Scientist: What does the starting design look like, and how does it sit on its target?
The target, an argininosuccinate lyase C-terminal domain-containing protein from Pentapetalae: MGDHNSSQASYIHLVHHLIEECIVLNMGKEECMDALFKHANIKPIITSTVWKELEKENKEFFEAYERRREEIATEKETARIIQDLLSRTTI
The starting antibody Fv: VH: QVQLQQSGAELARPGASVKLSCKASGYTFTGGISQWLKQRPGQGLEWIGAIFTVFGTEKFTQKFKDKATLTADKSSTTAYMQLSSLASEDSAVYYCARWEILPDNFLYWGQGTTLTVSS VL: QAVVTQESALTTSPGETVTLTCRSSTGAVTIGYRVNWVQEKPDHLFTGLIGGTSNRSPGVPARFSGSLIGDKAALIITGAQTEDEAIYFCALSPSRLWVFGGGTKLTVL

A model of the two together, with the target as the first chain:
């Protein structure tokens, strides 16, 4: 009765905190689903559901987070292009 | 509601190692990120690093990569920091902290552990 | 790596509004940064004041507020009180690691 609901709330809190670990590691939703399945045996649908709820409740944070992730990806691609050009120049 | 209890003061000799502990109480400690900071007298806070308790991944400020090792015991809700090759500059107060990002992005702090390294 | 810069010291008087700032060497502090403000009182008493740039921690007086001003994060104390004399640290997390500033010593005379 109350114990079952407490267990579900505990599990959701756990998944929430695990998603926060993924966020600090700069993972997107799909990366997070894969990582939590591999490392914590959490069904991807559960991760996806909790992620979507966090997005709804924290729209401004997630918009800024996704923008920052896009910026990092662009910086990495630019660095790769520059390193490739430098390698060809020195060889 | 998260409370962090750190281990007691430590006195060590140069060259030794010490292992500091940080035990969380309260429902929300399972999973998440445990962080460690250093404060020398009259100085600001230095962020040492963090451990991601489920992944076991450690992240460090470069200065501390070869000084500190972080571990966590998820079943006991305790995080550990081992400091090696102690020197006088390692004398400081060391804090553990828990970061809960959403919704409010709060840091929860331990009370600190004083480490004294005397020759 | 990022360097977080704060004023080393500020002086104010009771009842005045004072603004502490927090700047990142990597660029403007935007909403995507997770900005925390922490108060240190004597004997290493640390209290979290602000999380998420503007969210007051429970029990923190309403005179404390956080915001972004121009390219910096700011802690604003509206109507400073003598007990607000303390050291204030900001912490920025522009990617995945916290970087702390050197702290601002606030004196209230």
């Amino acid at each position: 009765m109350g114990d079952h609901n407490s267990s579900q709330a505990s599990y959701i809190h756990l998944v929430h905190h695990l998603i926060e670990e993924c966020i600090v590691l700069n993972m997107g939703k799909e990366e997070c689903m894969d990582a939590l399945f591999k490392h914590a045996n959490i069904k991807p649908i559960i991760t996806s559901t909790v992620w979507k709820e966090l997005e709804k409740e924290n729209k401004e944070f997630f918009e800024a987070y996704e923008r920052r992730r896009e910026e990092i990806a662009t910086e990495k691609e630019t660095a790769r292009i520059i390193q490739d050009l430098l390698s060809r120049t020195t060889i | 509601q998260v409370q962090l209890q750190q281990s007691g003061a430590e006195l060590a000799r140069p060259g030794a190692s010490v292992k500091l502990s940080c035990k969380a109480s309260g429902y929300t400690f399972t999973g998440g990120i445990s962080q460690w900071l250093k404060q020398r007298p009259g100085q600001g806070l230095e962020w040492i690093g963090a451990i991601f308790t489920v992944f076991g991944t450690e992240k460090f400020t470069q200065k501390f990569k070869d000084k500190a090792t972080l571990t966590a015991d998820k079943s006991s809700t305790t995080a550990y920091m081992q400091l090696s090759s102690l020197a006088s500059e390692d004398s400081a107060v060391y804090y553990c902290a828990r970061w809960e990002i959403l919704p409010d992005n709060f840091l929860y702090w331990g009370q600190g552990t004083t480490l004294t390294v005397s020759s | 790596q990022a360097v977080v810069t704060q004023e080393s010291a500020l002086t104010t008087s009771p009842g005045e509004t004072v603004t502490l700032t927090c700047r990142s060497s990597t660029g403007a502090v935007t909403i995507g940064y997770r900005v925390n403000w922490v108060q240190e009182k004597p004997d290493h008493l640390f209290t979290g004041l602000i999380g998420g740039t503007s969210n007051r921690s429970p029990g923190v007086p309403a005179r404390f507020s956080g915001s972004l001003i121009g390219d910096k994060a700011a802690l604003i104390i509206t109507g400073a009180q003598t007990e607000d004399e303390a050291i204030y640290f900001c912490a920025l997390s522009p990617s995945r690691l916290w970087v702390f500033g050197g702290g601002t010593k606030l004196t209230v005379l």

Colleague: These structures and outcomes are model predictions, and experiments might disagree. Numbering runs sequentially along each chain, with HC for heavy and LC for light. The site is mostly helical. HC G32, T53 and V54 hydrogen-bond through their backbones to target E21, and HC I101 and L102 do likewise to target E20. HC F55 lies among target E21, C22, L25, A35, L36 and H39, while LC R34 and R96 meet target F61 and V24, respectively. Each variant is built on and compared with the best design so far, the template.

Scientist: Does HC F55Y/L102I bind more tightly or more loosely?

Colleague: More loosely, by prediction, with no reliable pose. Tyrosine adds a hydroxyl in HC F55's largely nonpolar surroundings, and isoleucine moves a branch toward the backbone where HC L102 meets target L54, N58, F61 and F62. Either could spoil the fit.

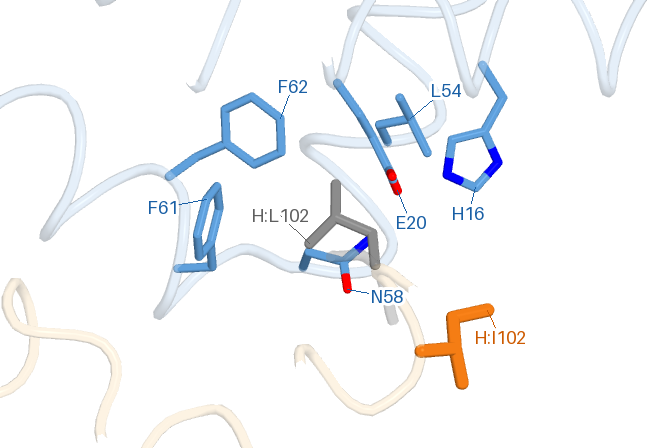
HC L102I on the template's pose near target E20, L54 and F61, with the old side chain gray, the new orange and target residues blue. In every panel, a dashed line is a polar contact in that particular model; some don't hold up in repeat predictions, and the text doesn't count them.

Scientist: How would you describe the impact of HC F52R/LC I31Y?

Colleague: Negative in the model, and the pose is uncertain. HC F52 rests against target E21, V24 and L25, so arginine may bring charge to a mostly greasy spot. LC I31 only grazes target A64, but its mutation could contribute.

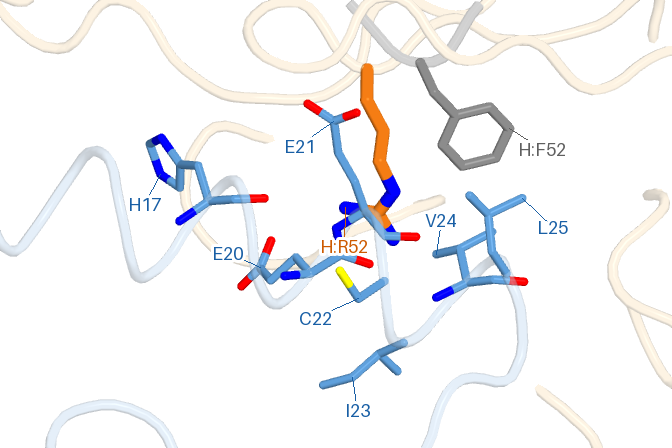
HC F52R on the template's pose, near target E21, V24 and L25.

Scientist: Verdict on HC Y27F/I33V?

Colleague: Predicted to be roughly neutral, in a different pose. HC Y27 contacts target S10 and H13, and HC I33 contacts target E21 and V24, whereas neither replacement keeps a steady contact. That doesn't explain the even result. The template stays.

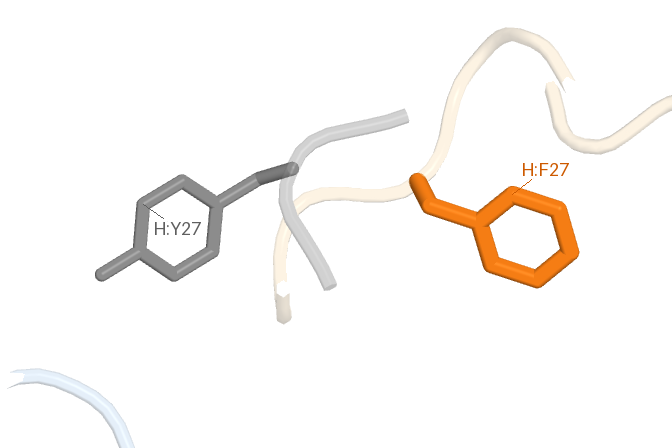
HC Y27F, with the old binder laid onto the new pose and no target residue close enough to draw.

Scientist: I'm considering ordering HC T53R/F55Y. Better or worse?

Colleague: Worse; predicted binding drops and no pose is trustworthy. HC T53 bonds to target E21 through both backbone and side chain. Arginine offers a complementary charge but may be too long for that arrangement, and HC Y55 is also a suspect.

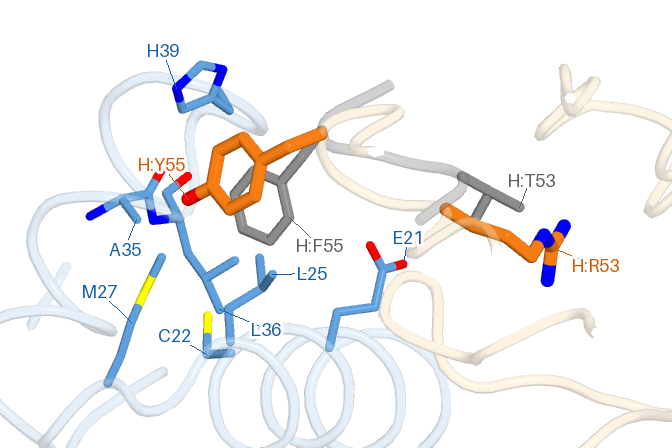
HC T53R/F55Y on the template's pose, near target E21, C22 and L25.

Scientist: What is the expected outcome of HC F55D/L102F?

Colleague: Probably diminished binding, with the placement unresolved. Aspartate replaces a hydrophobic ring with negative charge near target E21, and phenylalanine may crowd HC L102's place beside target F61 and F62.

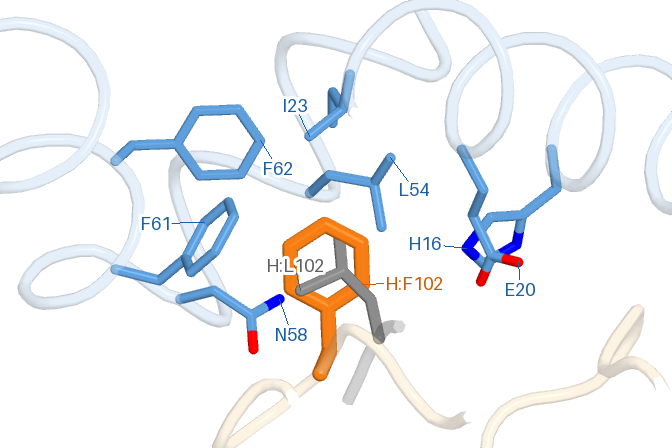
HC L102F near target L54, N58, F61 and F62.

Scientist: Is HC T30S/F52L tighter or looser?

Colleague: Tighter, as modelled, so it becomes the template. HC L52 keeps the ring's contacts with target E21, V24 and L25, and HC S30 brushes target H17 as well as L14. HC F55 gains a backbone hydrogen bond to target E21, HC T57 reaches target L25 and HC I101 reaches target I23, although HC W99 leaves target V24. Smaller side chains may let the loops settle, but neither mutation can be credited alone.

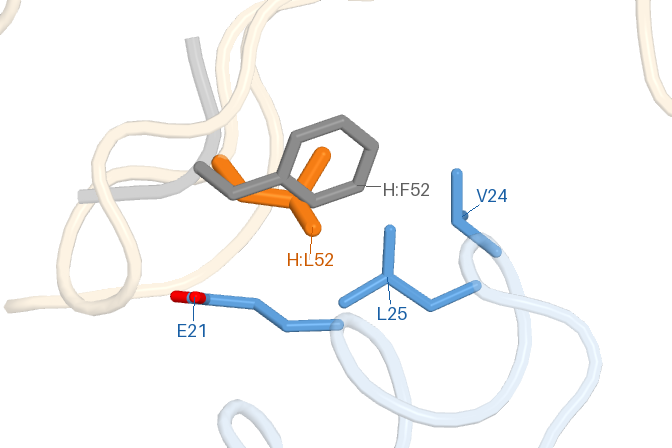
HC F52L near target E21, V24 and L25.

Scientist: What impact does HC I33T/F55L have?

Colleague: Strongly negative, the model suggests, with no dependable pose. Threonine puts a hydroxyl where HC I33 lies against target E20, E21 and V24. Leucine stays hydrophobic but may not fill the space of HC F55's flat ring.

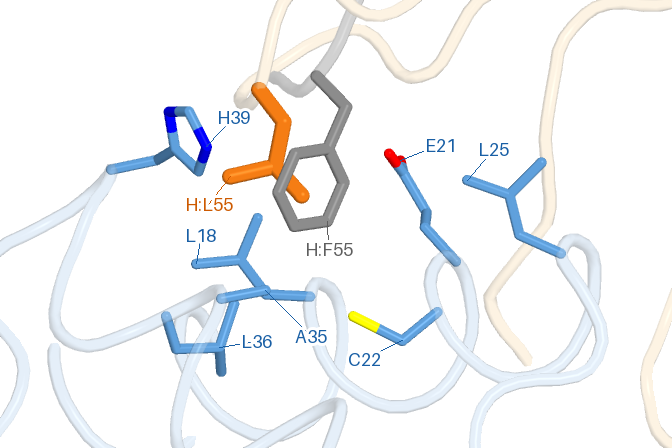
HC F55L near target C22, L25, L36 and H39.

Scientist: Your verdict on HC G32R/I33Y?

Colleague: Predicted to be very detrimental, and the pose is unclear. HC G32 bonds to target E21 through its backbone, a close approach that glycine may make easier. Arginine there and tyrosine next door both add bulk.

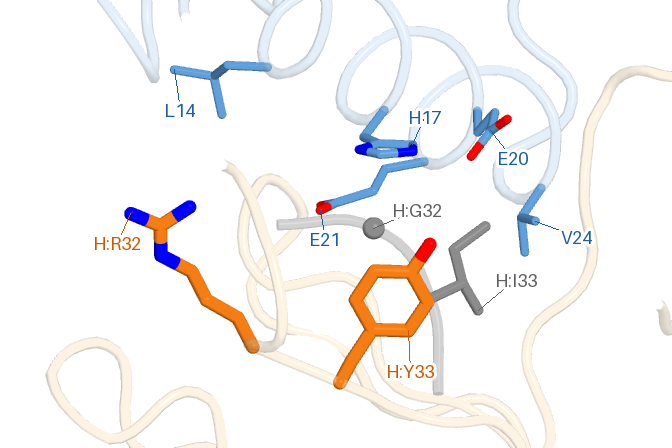
HC G32R/I33Y on the template's pose, near target H17, E20 and E21.

Scientist: Would HC G32I/F55Y be better or worse?

Colleague: Much worse in the prediction, without a credible pose. Both original residues make backbone bonds to target E21. Isoleucine is uncharged, so any trouble at HC 32 may concern size or backbone freedom, though HC Y55 confounds that reading.

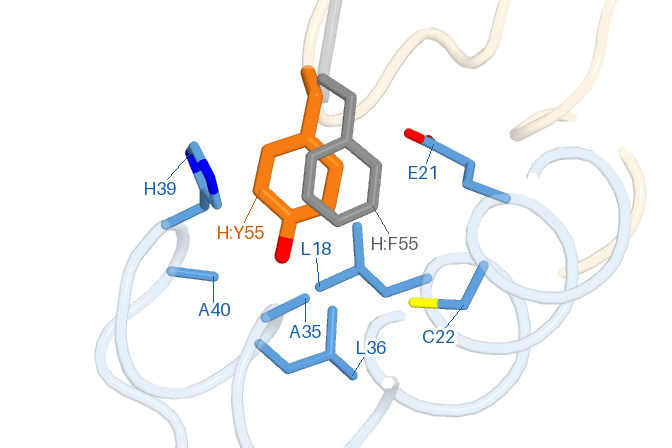
HC F55Y on the template's pose, near target E21, C22 and H39.

Scientist: What should I expect from LC I31W/G32V?

Colleague: Greatly diminished predicted binding and an unsettled pose. Both original residues just skim target A64, and LC G32 also skims target R68. Such light contacts don't explain the loss; added bulk might clash or reshape the loop.

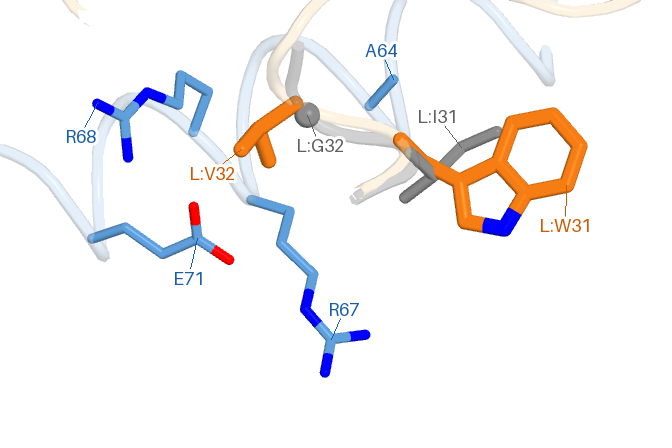
LC I31W/G32V on the template's pose, near target A64 and R68.

Scientist: Tighter or looser with HC L52H/L102I?

Colleague: Far looser, by prediction, with no convincing placement. Histidine brings polarity beside target V24 and L25. In this template HC L102 contacts target L54 and N58, where isoleucine's different branching may fit poorly.

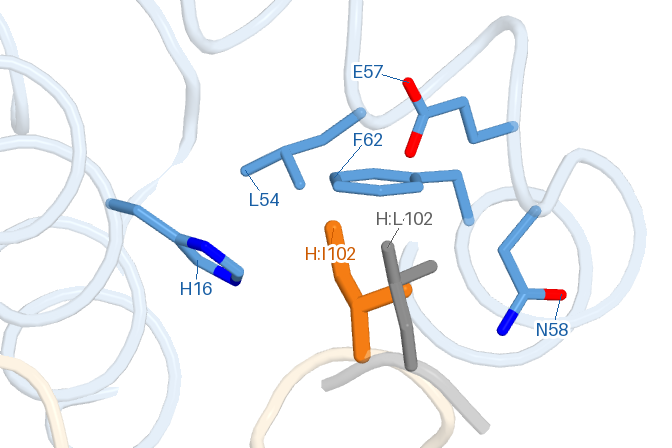
HC L102I on the template's pose, near target L54, N58 and F62.

Scientist: How does HC T53N/F55W affect binding?

Colleague: Very negatively in the model, which leaves the pose in doubt. HC T53 now only grazes target E21, so it has little contact to lose, though asparagine could alter the loop. Tryptophan may sit awkwardly in HC F55's place.

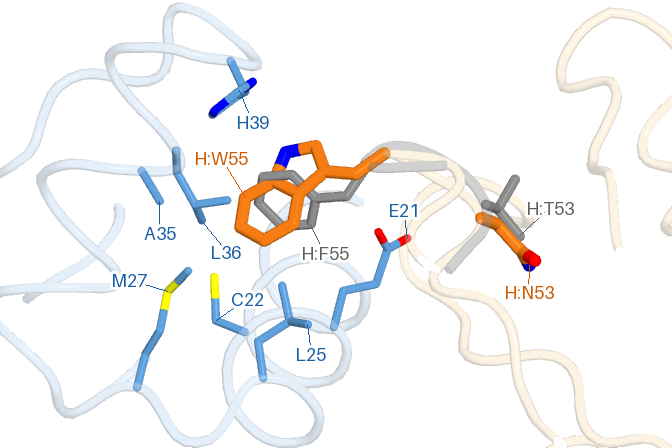
HC T53N/F55W on the template's pose, near target E21, L25 and H39.

Scientist: And the verdict on HC F29R/V54L?

Colleague: Predicted to be highly beneficial, making it the new template. HC L54 keeps valine's contact with target L18 and its backbone bond to target E21, and extends to target H39 and A40. HC I101 loses target I23. Leucine's longer reach plausibly fills spare room. HC 29 has no steady target contact before or after, but an indirect effect remains possible.

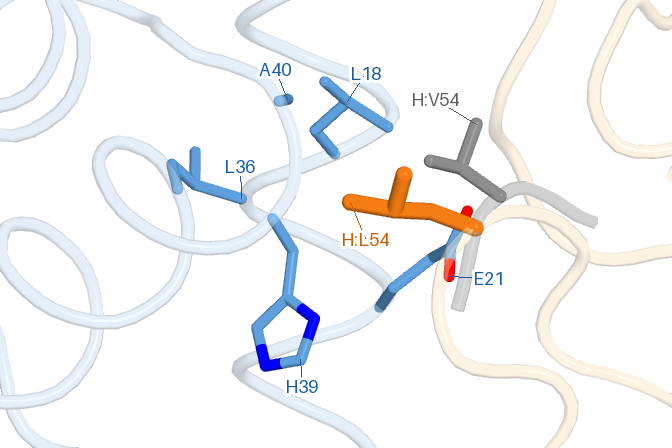
HC V54L near target L18, H39 and A40.

Scientist: Is HC L52F/F55W a better or worse one to order?

Colleague: Much worse; computed binding falls sharply. The restored HC F52 touches the same target residues as leucine. HC W55, however, retains only target C22 and H39, losing L25, A35 and both the packing and backbone bond with E21. The larger ring may seat differently.

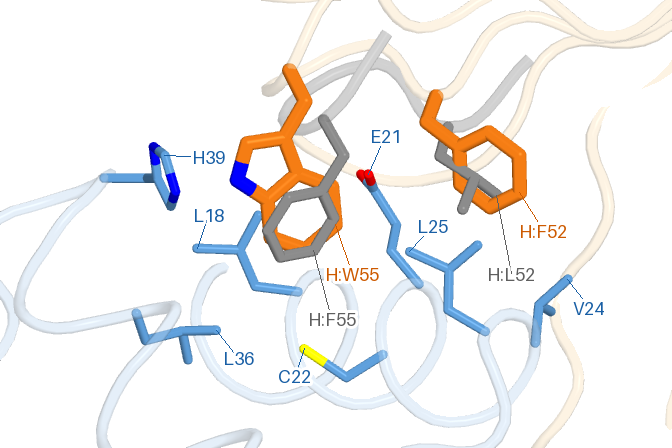
HC L52F/F55W near target E21, C22, L25 and H39.

Scientist: What is the expected result of HC I33L/I101V?

Colleague: Probably much weaker binding, with a shifted pose. HC 33 trades target E20 for V24. HC V101 still touches target E20 and F61 but lacks the backbone bond to E20. A new backbone bond from LC P94 to target R68 apparently doesn't compensate.

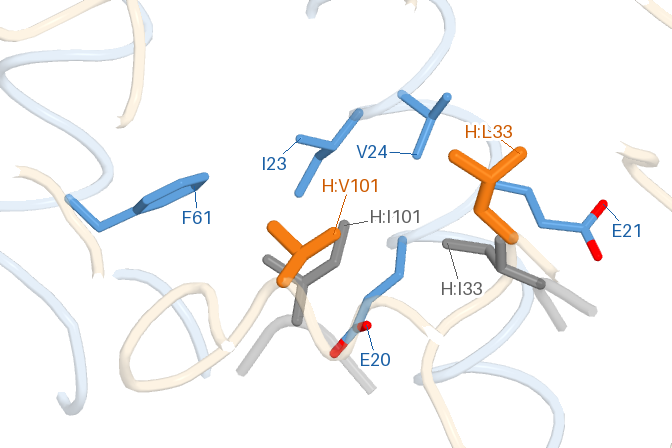
HC I33L/I101V near target E20, V24 and F61.

Scientist: Does HC S30F/G32R bind more tightly or more loosely?

Colleague: Far more loosely, as predicted, and no pose is reliable. HC S30 only brushes target L14, but a ring may not fit there. Arginine again replaces the glycine bonded to target E21, possibly crowding it.

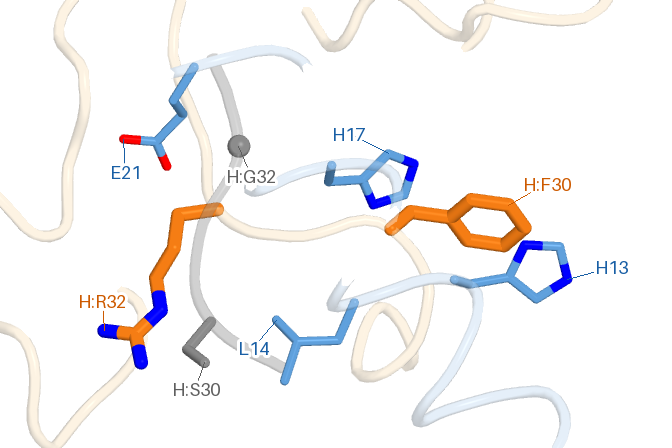
HC S30F/G32R on the template's pose, near target L14, H17 and E21.

Scientist: What is the impact of HC F55W/I101V?

Colleague: Heavily negative in the model. HC W55 keeps phenylalanine's packing partners and adds target M27, yet loses the backbone bond to target E21. HC V101 loses target F61 and the backbone bond to target E20, and HC L54 loses target H39. Extra reach seems a poor trade for those losses.

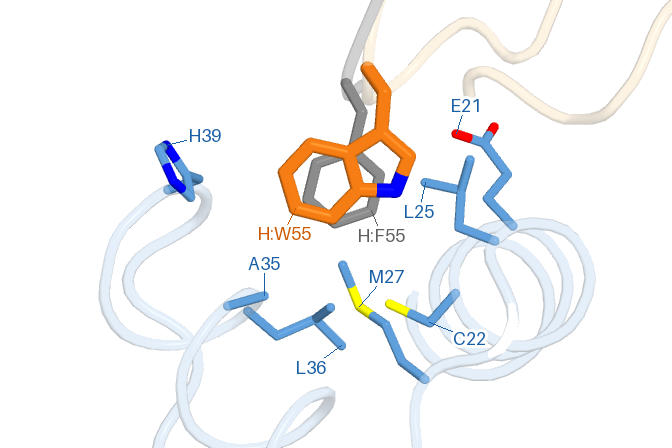
HC F55W near target E21, L25, M27 and H39.

Scientist: Which design comes out best?

Colleague: HC F29R/T30S/F52L/V54L, predicted to bind far better than the start, with moderate confidence in its interface.
Its sequence: VH: QVQLQQSGAELARPGASVKLSCKASGYTRSGGISQWLKQRPGQGLEWIGAILTLFGTEKFTQKFKDKATLTADKSSTTAYMQLSSLASEDSAVYYCARWEILPDNFLYWGQGTTLTVSS VL: QAVVTQESALTTSPGETVTLTCRSSTGAVTIGYRVNWVQEKPDHLFTGLIGGTSNRSPGVPARFSGSLIGDKAALIITGAQTEDEAIYFCALSPSRLWVFGGGTKLTVL

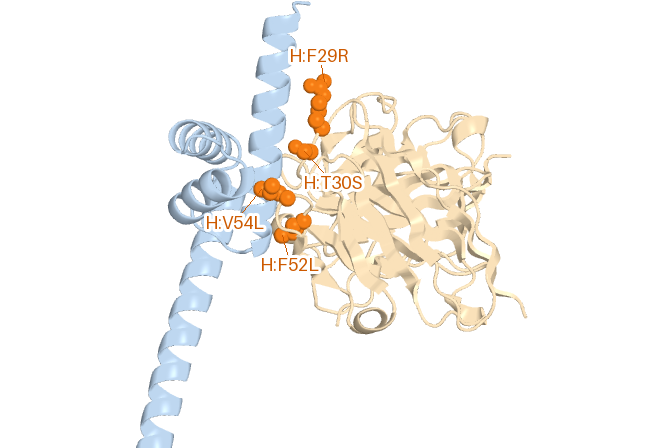
The final complex, target pale blue and binder pale orange, with side chains that differ from the start as orange spheres.

Scientist: So what does this target want from a binder?

Colleague: The predictions favor backbone hydrogen bonds to its two glutamates, surrounded by well-fitted hydrophobic side chains. HC G32, T53, L54 and F55 bond to target E21, and HC I101 and L102 to target E20. HC R98 and E100 add hydrogen bonds to target H17.

For packing, they favor leucine at HC 52 against target V24 and L25, leucine at HC 54 reaching target L18, H39 and A40, and phenylalanine at HC 55 among target C22, L25, A35 and H39. They also favor keeping HC I33 beside target E20, and HC I101 and L102 against target F61.

They disfavor bulk at HC 30 and 32 or LC 31 and 32, polar groups at HC 52, shortening HC I101, and every tested replacement of HC F55 or L102. All the mutations come in pairs, so these single-position preferences remain inferences.